The target is a PIN domain ribonuclease of the VapC toxin family, whose members are the RNA-cutting partners in toxin-antitoxin systems.

Target sequence: MRLFIDTTAFVALEDEDDKEHKAALDYREKIRQGKTPFRALYTSNYILDEVFTLLRLKLSHRATLAFEENIKRSKILRILRVTPEIENVAWNIFKKYSDKDFSFTDCTSFALMEQEAISTAFTFDKHFQQYGFQTVP

The starting binder is an antibody Fv, numbered sequentially along each chain: VH: EVQLQESGAELMKPGASVKISCKATGYTFTDYIMEWIKQRPGHSLEWIGEIYPLSGNTYYNEKVKGKVTFTADASSNTAYMQLSSLTSEDSAVYYCARFVPIIDYWGQGTTLTVSS VL: DIELTQSPATLSVTPGDSVSLSCRASQSVVDELHWYQQKSHESPRLLIKYASTLVSGIPSRFSGSGSGTDFTLSINSVETEDFGVYFCQQDLVEPSTFGGGTKLDIK

Predicted starting complex, target first:
Amino acid sequence: MRLFIDTTAFVALEDEDDKEHKAALDYREKIRQGKTPFRALYTSNYILDEVFTLLRLKLSHRATLAFEENIKRSKILRILRVTPEIENVAWNIFKKYSDKDFSFTDCTSFALMEQEAISTAFTFDKHFQQYGFQTVP
Amino acid sequence: EVQLQESGAELMKPGASVKISCKATGYTFTDYIMEWIKQRPGHSLEWIGEIYPLSGNTYYNEKVKGKVTFTADASSNTAYMQLSSLTSEDSAVYYCARFVPIIDYWGQGTTLTVSS
Amino acid sequence: DIELTQSPATLSVTPGDSVSLSCRASQSVVDELHWYQQKSHESPRLLIKYASTLVSGIPSRFSGSGSGTDFTLSINSVETEDFGVYFCQQDLVEPSTFGGGTKLDIK
């Protein structure tokens, strides 16, 4: 099975002071041990842009560079490209859900997950459930 | 350099059991899933299943359930596949392969011949 | 199980020719389709991942295209080292499955 990793999960893993840090680390270890159905991990270039920005602001330039190096070396993480076509779909989602606090980045994630047939996100953000995806931990 | 070194060719009688080994070098053995693939002459490649070396957790193709058992020994960086109750249909080349959501490195293959 | 049908079964060409190998899936695999080369008496080697992404170290004469159910591996100007069998694999739906292969022979 495949798992989409959201900004909040990456930040929780990298920031020791994040309130979800322990939960994020524990779930990553379960994945590594094969105690979850997820054997392939996905994210997007828009998610990584958000993570780089947040880590630079909340932690440090050094922590952001270390994160990028880990992502670049990861063989189990596939980085999906938000194309102009995905941006159009995401914009339609953004317009449709005027009563939700979905960011445009959230909407690009929803569009990518639908395109790739990914039903579950690693996230601490309620928006994924609100849109209709399963979430972990 | 990533290498997957499999054990040597096996000649077996029907009804016997055999254990094929796959030694990994050049990477952290427990970081990646190990896949097992069967190739019979004149047939396609067939996914047998996989093992998580860190935990020993295994997943099998339903078609081989009860035929195969995977194990791993992290101290020797070696994965094992045991086949039981051998028949002529088990005659094939067996590959171990490293999974990084895609198989990127294959062992050299172990030829198993089952004959009377 | 998802069936992958490769065609042609055999393709005989002269070095320098350009060729296209087909893989057709029984249902959509999105882009979770990978291509391998297997030379005689060797194990398979990954060439193309996710339908169209060339693996580092693989010559640029190889390319992949397609999505959904129809996929193509192209070799521009075949070299003598390219002869062998080419397999497609899907890993979207368990169990992972392979095509029957296309043998690329010297004419």

The site includes the target's helical Arg32, Gln33 and Glu116, loop residues Gly34, Lys35, Arg39, Lys75 and Ile76, and strand residues Arg2, Ala40, Tyr42 and Arg78. Every structure and binding effect described here is predicted by computation, not measured. Binder residues are labelled heavy or light, and each mutant is built on and compared with the incumbent, the best design so far.

The first mutant has valine in place of heavy Phe99, in CDR-H3, and is predicted to be strongly affinity-lowering. The phenylalanine ring rests against the target's Arg39, whereas the mutant has no reliable docked structure. Valine is shorter and branches close to the backbone, which may suit this loop poorly.

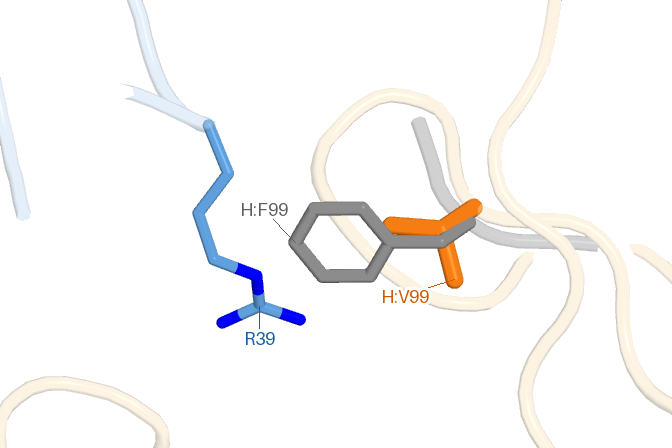
Valine in place of heavy Phe99 is overlaid on the incumbent's pose near target Arg39, with the old side chain gray, the new one orange and the target blue. Here and below, any dashes link polar atoms that lie close in one sampled model; the text goes by what most predictions agree on, which may be fewer bonds.

With tyrosine in place of heavy Pro101, affinity will probably fall sharply. Proline lies against the target's Ala40 and Ile76, and its ring restricts the CDR-H3 backbone. The mutant cannot be placed with confidence, perhaps because tyrosine adds bulk while removing that restraint.

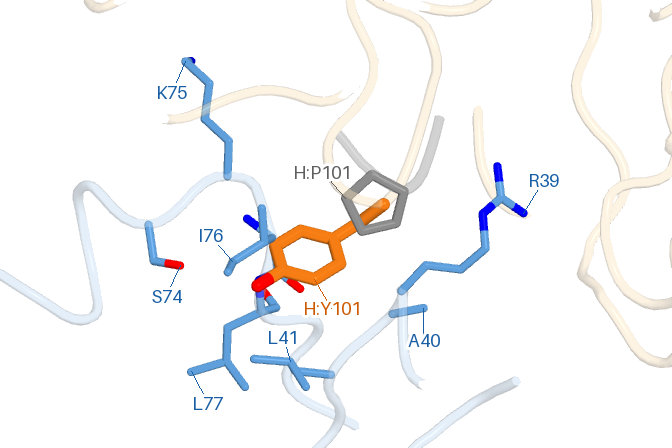
Tyrosine in place of heavy Pro101 is overlaid on the incumbent's pose near target Ala40 and Ile76.

Computationally, a binder carrying asparagine in place of both heavy Tyr52 and light Tyr50 binds far less favorably than the incumbent. The heavy-chain ring covers the target's Gln33 and Gly34, and the light-chain ring lies on its Arg78. Asparagine offers much less surface and no dependable pose emerges, though we cannot say which loss matters more.

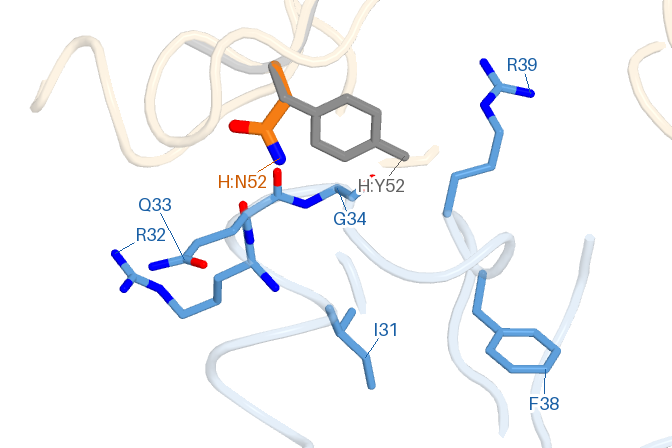
Asparagine in place of heavy Tyr52 is overlaid on the incumbent's pose near target Gln33 and Gly34.

In terms of predicted binding, glutamate in place of heavy Arg98 with aspartate in place of light Leu92 is a step backward. Arg98 sits near the like-charged target Lys75, and Leu92 touches target Arg2. Acids look like natural partners for both, yet the model finds no convincing complex. Matching charges on paper is evidently not enough.

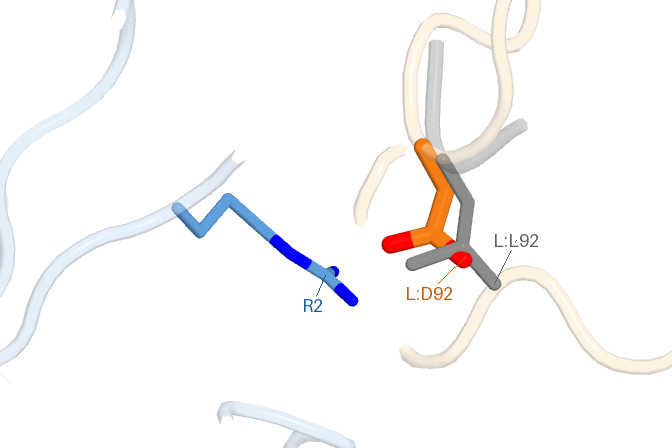
Aspartate in place of light Leu92 is overlaid on the incumbent's pose near target Arg2.

The mutant with valine in place of heavy Asp104 and leucine in place of light Tyr50 is predicted to lose much of its affinity. Asp104 only grazes the target's Lys75, while Tyr50 supports its Arg78. The new pose is uncertain. Leucine lacks an aromatic face for the arginine, but the aspartate could equally be helping to shape CDR-H3.

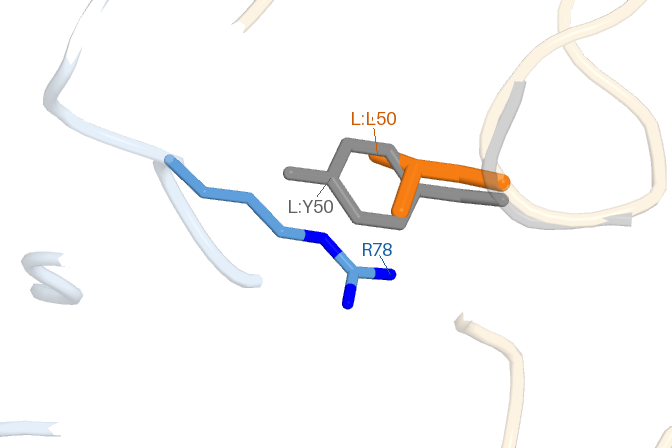
Leucine in place of light Tyr50 is overlaid on the incumbent's pose near target Arg78.

Given aspartate in place of heavy Asn57 and valine in place of heavy Phe99, affinity will probably drop steeply. Asn57 hydrogen-bonds to the target backbone at Gln33 and Gly34, and Phe99 meets target Arg39. No trustworthy pose results. Since the valine does comparable harm alone, we learn little about the aspartate.

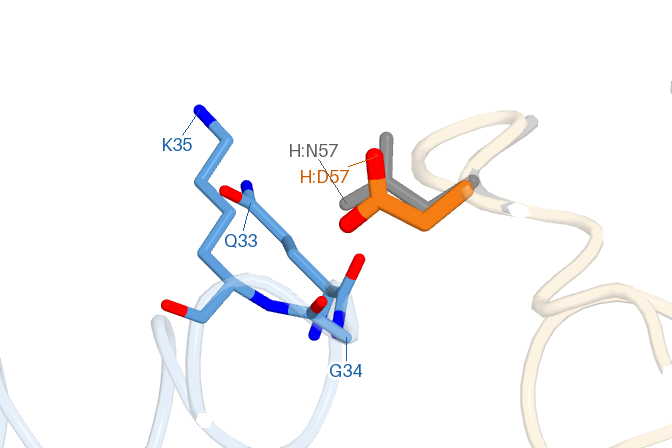
Aspartate in place of heavy Asn57 is overlaid on the incumbent's pose near target Gln33, Gly34 and Lys35.

Computationally, the binder with tyrosine in place of heavy Asp31 compares very poorly with the incumbent. This CDR-H1 aspartate forms a salt bridge with the target's Arg32, which a neutral ring cannot do. Without a credible structure for the mutant, however, we cannot tell whether that loss is the cause.

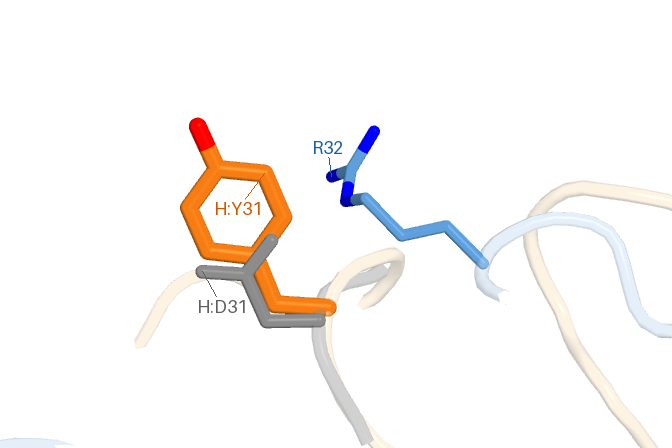
Tyrosine in place of heavy Asp31 is overlaid on the incumbent's pose near target Arg32.

For predicted binding, isoleucine in place of heavy Val100 with leucine in place of heavy Pro101 is a large setback. The original pair fits against the target's Lys75, Ala40 and Ile76, and the mutant's placement is unresolved. Both replacements are hydrophobic but larger, so crowding or a changed loop shape may be responsible.

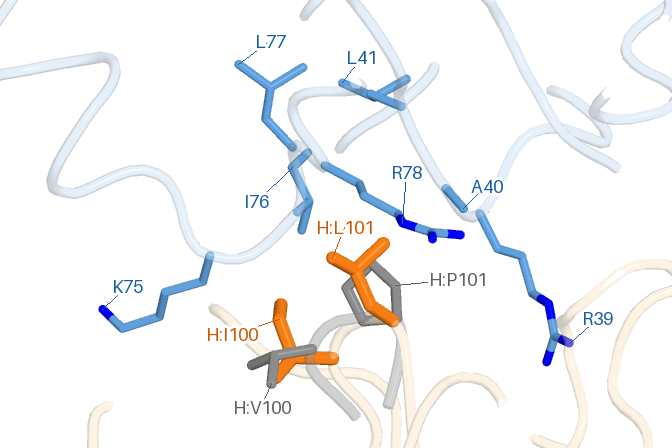
Isoleucine in place of heavy Val100 and leucine in place of heavy Pro101 are shown near target Ala40, Lys75 and Ile76.

The mutant with leucine in place of heavy Glu50 and glycine in place of heavy Phe99 is predicted to be affinity-enhancing. Leucine keeps the glutamate's packing against target Arg39 without its salt bridge, and glycine makes no lasting contact. Heavy Glu35 also loses its bridge to Arg39, and heavy Tyr32 and Pro101 leave target Ile76. In exchange, heavy Ile33 and Tyr52 close against Arg39, the tyrosine adding a hydrogen bond.

An arginine has a hydrocarbon stem and a flat head as well as a charge, and this arrangement seems to exploit them. Glycine may allow room or a backbone shape that valine does not, although this mutant cannot separate the two mutations. It becomes the incumbent, and both are carried forward.

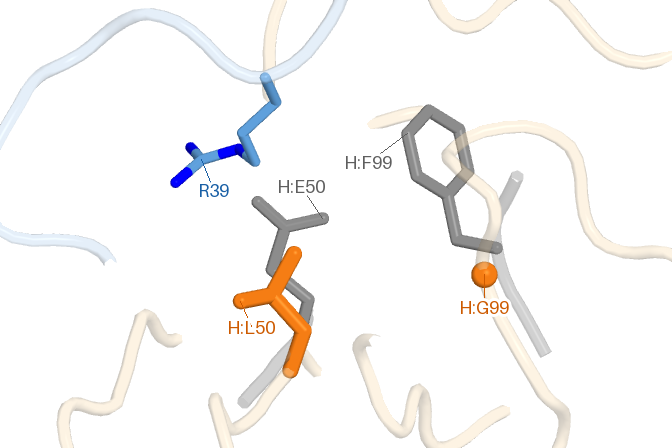
Leucine in place of heavy Glu50 and glycine in place of heavy Phe99 are shown with target Arg39.

With isoleucine in place of heavy Asn57, affinity will probably increase. This CDR-H2 position trades its hydrogen bonds to the target backbone at Gln33 and Gly34 for packing against Gly34 and Lys35, and heavy Tyr52 loses its hydrogen bond to target Arg39. Exposed hydrogen bonds compete with water, so covering the glycine and the lysine's stem may be worth more. This mutant is the new incumbent.

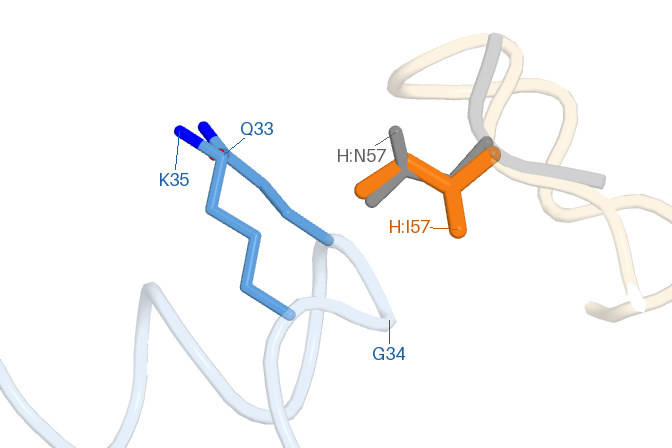
Isoleucine in place of heavy Asn57 is shown with target Gln33, Gly34 and Lys35.

Computationally, a binder with tryptophan in place of heavy Asp31 and aspartate in place of light Glu94 binds comparably to the incumbent. Tryptophan gives up the salt bridge to target Arg32 and merely brushes target Ile76, while the shorter acid keeps the bridge that Glu94 makes to target Arg39. The Arg32 bridge thus looks dispensable here, and the contacts do not explain why tyrosine fared so differently in the earlier background. Neither mutation is kept.

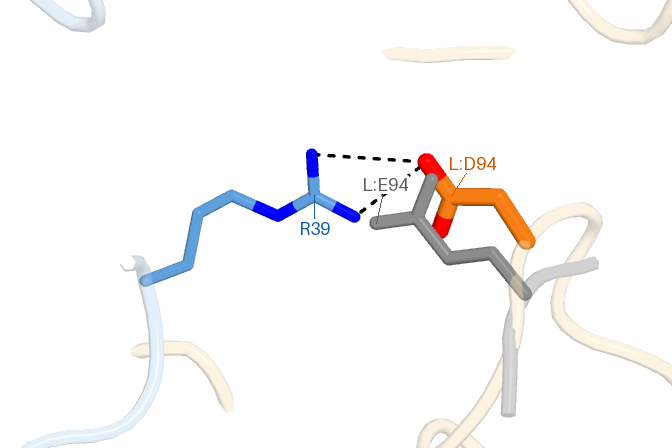
Aspartate in place of light Glu94 is shown with target Arg39.

In terms of modelled binding, glutamate in place of heavy Leu50 is a step down. This reversion still packs against target Arg39 and restores the salt bridge, but heavy Tyr52 no longer lies against that arginine. Position 50 is now isolated, and leucine is preferred in this background. Plausibly, stripping water from the acid and losing the tyrosine contact cost more than the bridge repays.

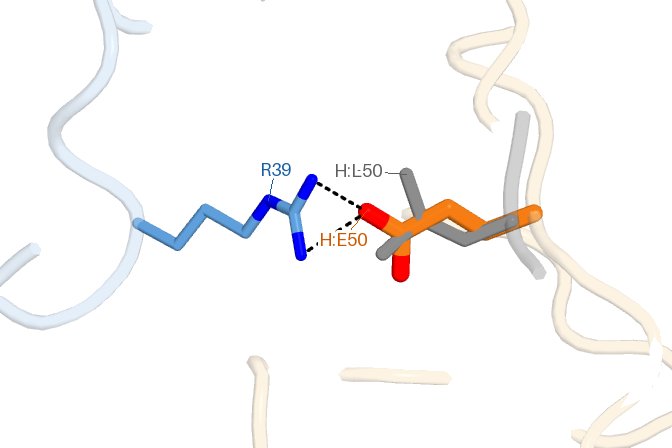
Glutamate in place of heavy Leu50 is shown with target Arg39.

Leucine in place of heavy Ser55 is predicted to weaken binding severely. The serine nestles against the target's Gln33 and hydrogen-bonds to its backbone. Leucine has no hydroxyl and needs more room, either of which could explain why no settled pose appears.

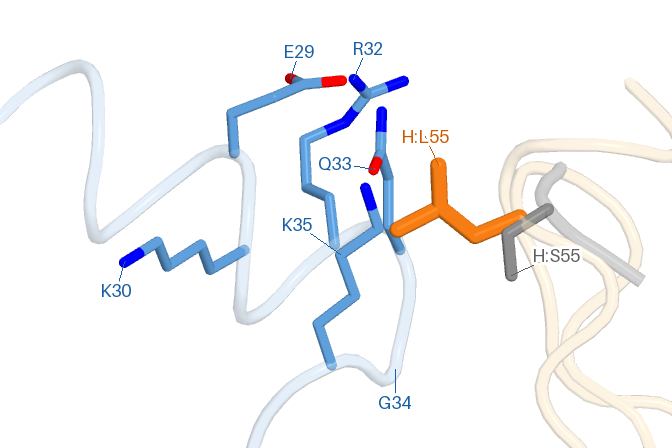
Leucine in place of heavy Ser55 is overlaid on the incumbent's pose near target Arg32, Gln33 and Gly34.

With arginine in place of heavy Pro101, affinity will probably decrease. Proline now touches only target Ala40, whereas arginine also reaches Tyr42, Ile76 and Arg78 and hydrogen-bonds to Tyr42. Heavy Tyr59 gains a hydrogen bond to the backbone of target Thr36, heavy Val100 meets Ile76, and heavy Arg98 moves clear of target Lys75. But the new charge lies beside the target's positive Arg78, and the proline's restraint is gone, which may outweigh the broader contact.

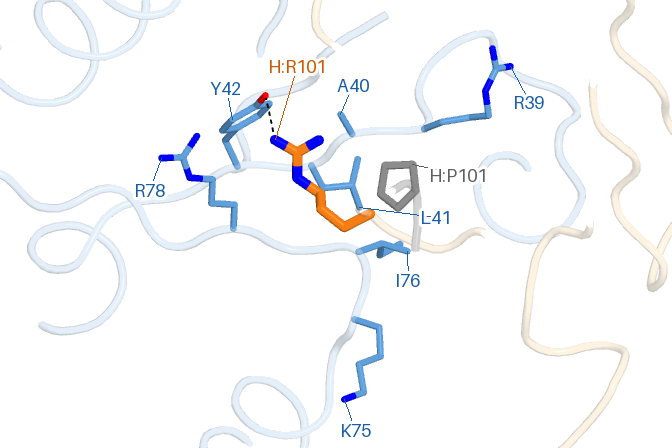
Arginine in place of heavy Pro101 is shown with target Ala40, Tyr42, Ile76 and Arg78.

Computationally, the binder with isoleucine in place of heavy Val100 and leucine in place of heavy Asp104 compares unfavorably with the incumbent. Position 100 shifts from target Lys75 to Arg39, and position 104 loses its faint touch on Lys75. Heavy Arg98 also leaves that lysine, heavy Leu50 comes off Arg39, and heavy Pro101 comes off target Ala40. The pair seems to displace CDR-H3 at the expense of existing packing.

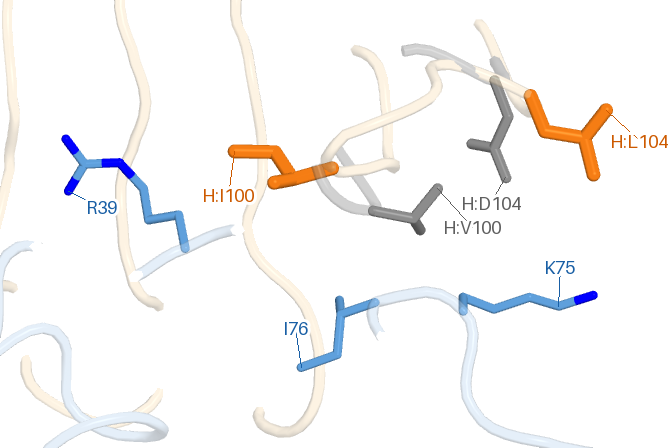
Isoleucine in place of heavy Val100 and leucine in place of heavy Asp104 are shown with target Arg39, Lys75 and Ile76.

For predicted binding, alanine in place of heavy Tyr32 with asparagine in place of heavy Tyr52 is a long step backward. Tyr32 leans on the target's Lys75, and Tyr52 spans its Gln33, Gly34 and Arg39. The smaller residues yield no reliable complex. Both mutants lacking Tyr52 fare badly, though each removes another tyrosine too.

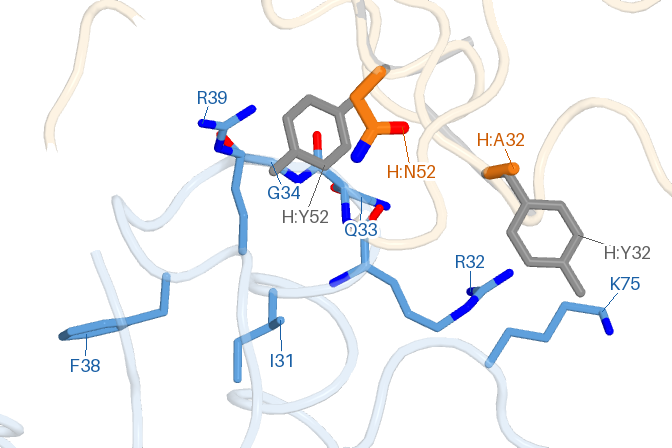
Alanine in place of heavy Tyr32 and asparagine in place of heavy Tyr52 are overlaid on the incumbent's pose near target Gln33, Gly34, Arg39 and Lys75.

The mutant with aspartate in place of heavy Arg98 and glutamine in place of light Asp31 is predicted to be sharply affinity-lowering. Position 98 turns its repulsion of target Lys75 into a salt bridge. Light Asp31, which bridges to target Arg78 despite the nearby target Glu116, gives way to a glutamine that scarcely reaches either. Heavy Val100 slides from Lys75 to target Ile76, and heavy Tyr52 regains its hydrogen bond to target Arg39. The lost Arg78 bridge may be costly, but both mutants with an acid at heavy 98 do poorly, so that arginine may also support its loop.

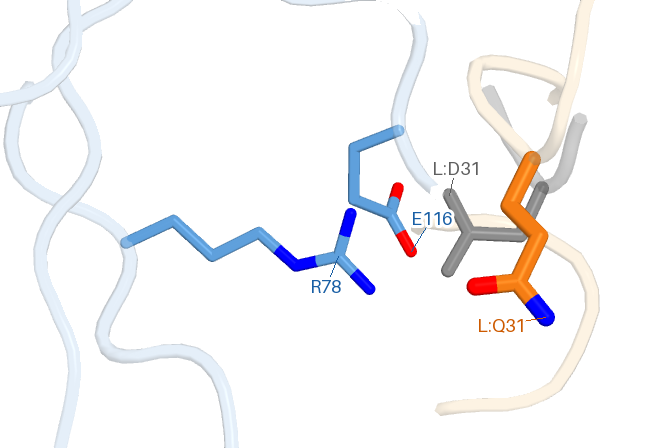
Glutamine in place of light Asp31 is shown with target Arg78 and Glu116.

The best design overall therefore has leucine in place of heavy Glu50, isoleucine in place of heavy Asn57 and glycine in place of heavy Phe99. It is predicted to bind far better than the starting antibody, with moderate confidence in the modelled interface.

Final sequence: VH: EVQLQESGAELMKPGASVKISCKATGYTFTDYIMEWIKQRPGHSLEWIGLIYPLSGITYYNEKVKGKVTFTADASSNTAYMQLSSLTSEDSAVYYCARGVPIIDYWGQGTTLTVSS VL: DIELTQSPATLSVTPGDSVSLSCRASQSVVDELHWYQQKSHESPRLLIKYASTLVSGIPSRFSGSGSGTDFTLSINSVETEDFGVYFCQQDLVEPSTFGGGTKLDIK

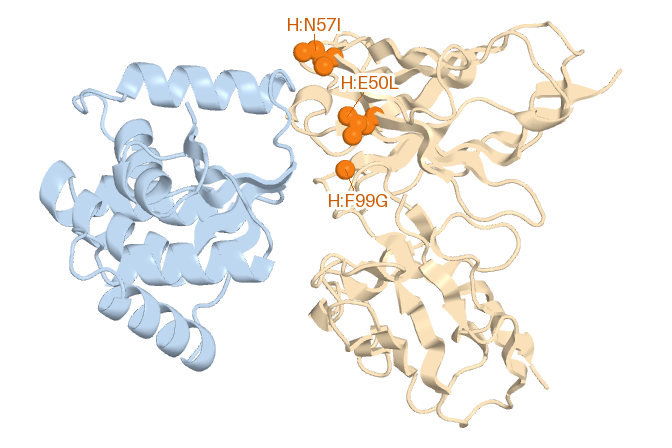
The whole final complex is shown with the target pale blue, the binder pale orange and the side chains that differ from the start as orange spheres.

For this positively charged site, the predictions favor close packing with selectively placed acids. Target Arg39 is best met by leucine at heavy 50 and tyrosine at heavy 52, with glycine at heavy 99 accompanying them and either acid at light 94. The target stretch from Gln33 to Lys35 suits hydrophobic isoleucine at heavy 57 and a small hydrogen-bonding serine at heavy 55. Proline at heavy 101 is preferred against target Ala40 over every replacement tried.

On evidence from paired mutations only, the predictions also favor keeping heavy Tyr32 and Val100 against target Lys75, and light Asp31 and Tyr50 against target Arg78. They argue against bulk at heavy 55 and 101, valine at heavy 99, stripping out the aromatic rings of the contacting tyrosines, and installing an acid at heavy 50 or 98 simply because a positive target residue lies nearby.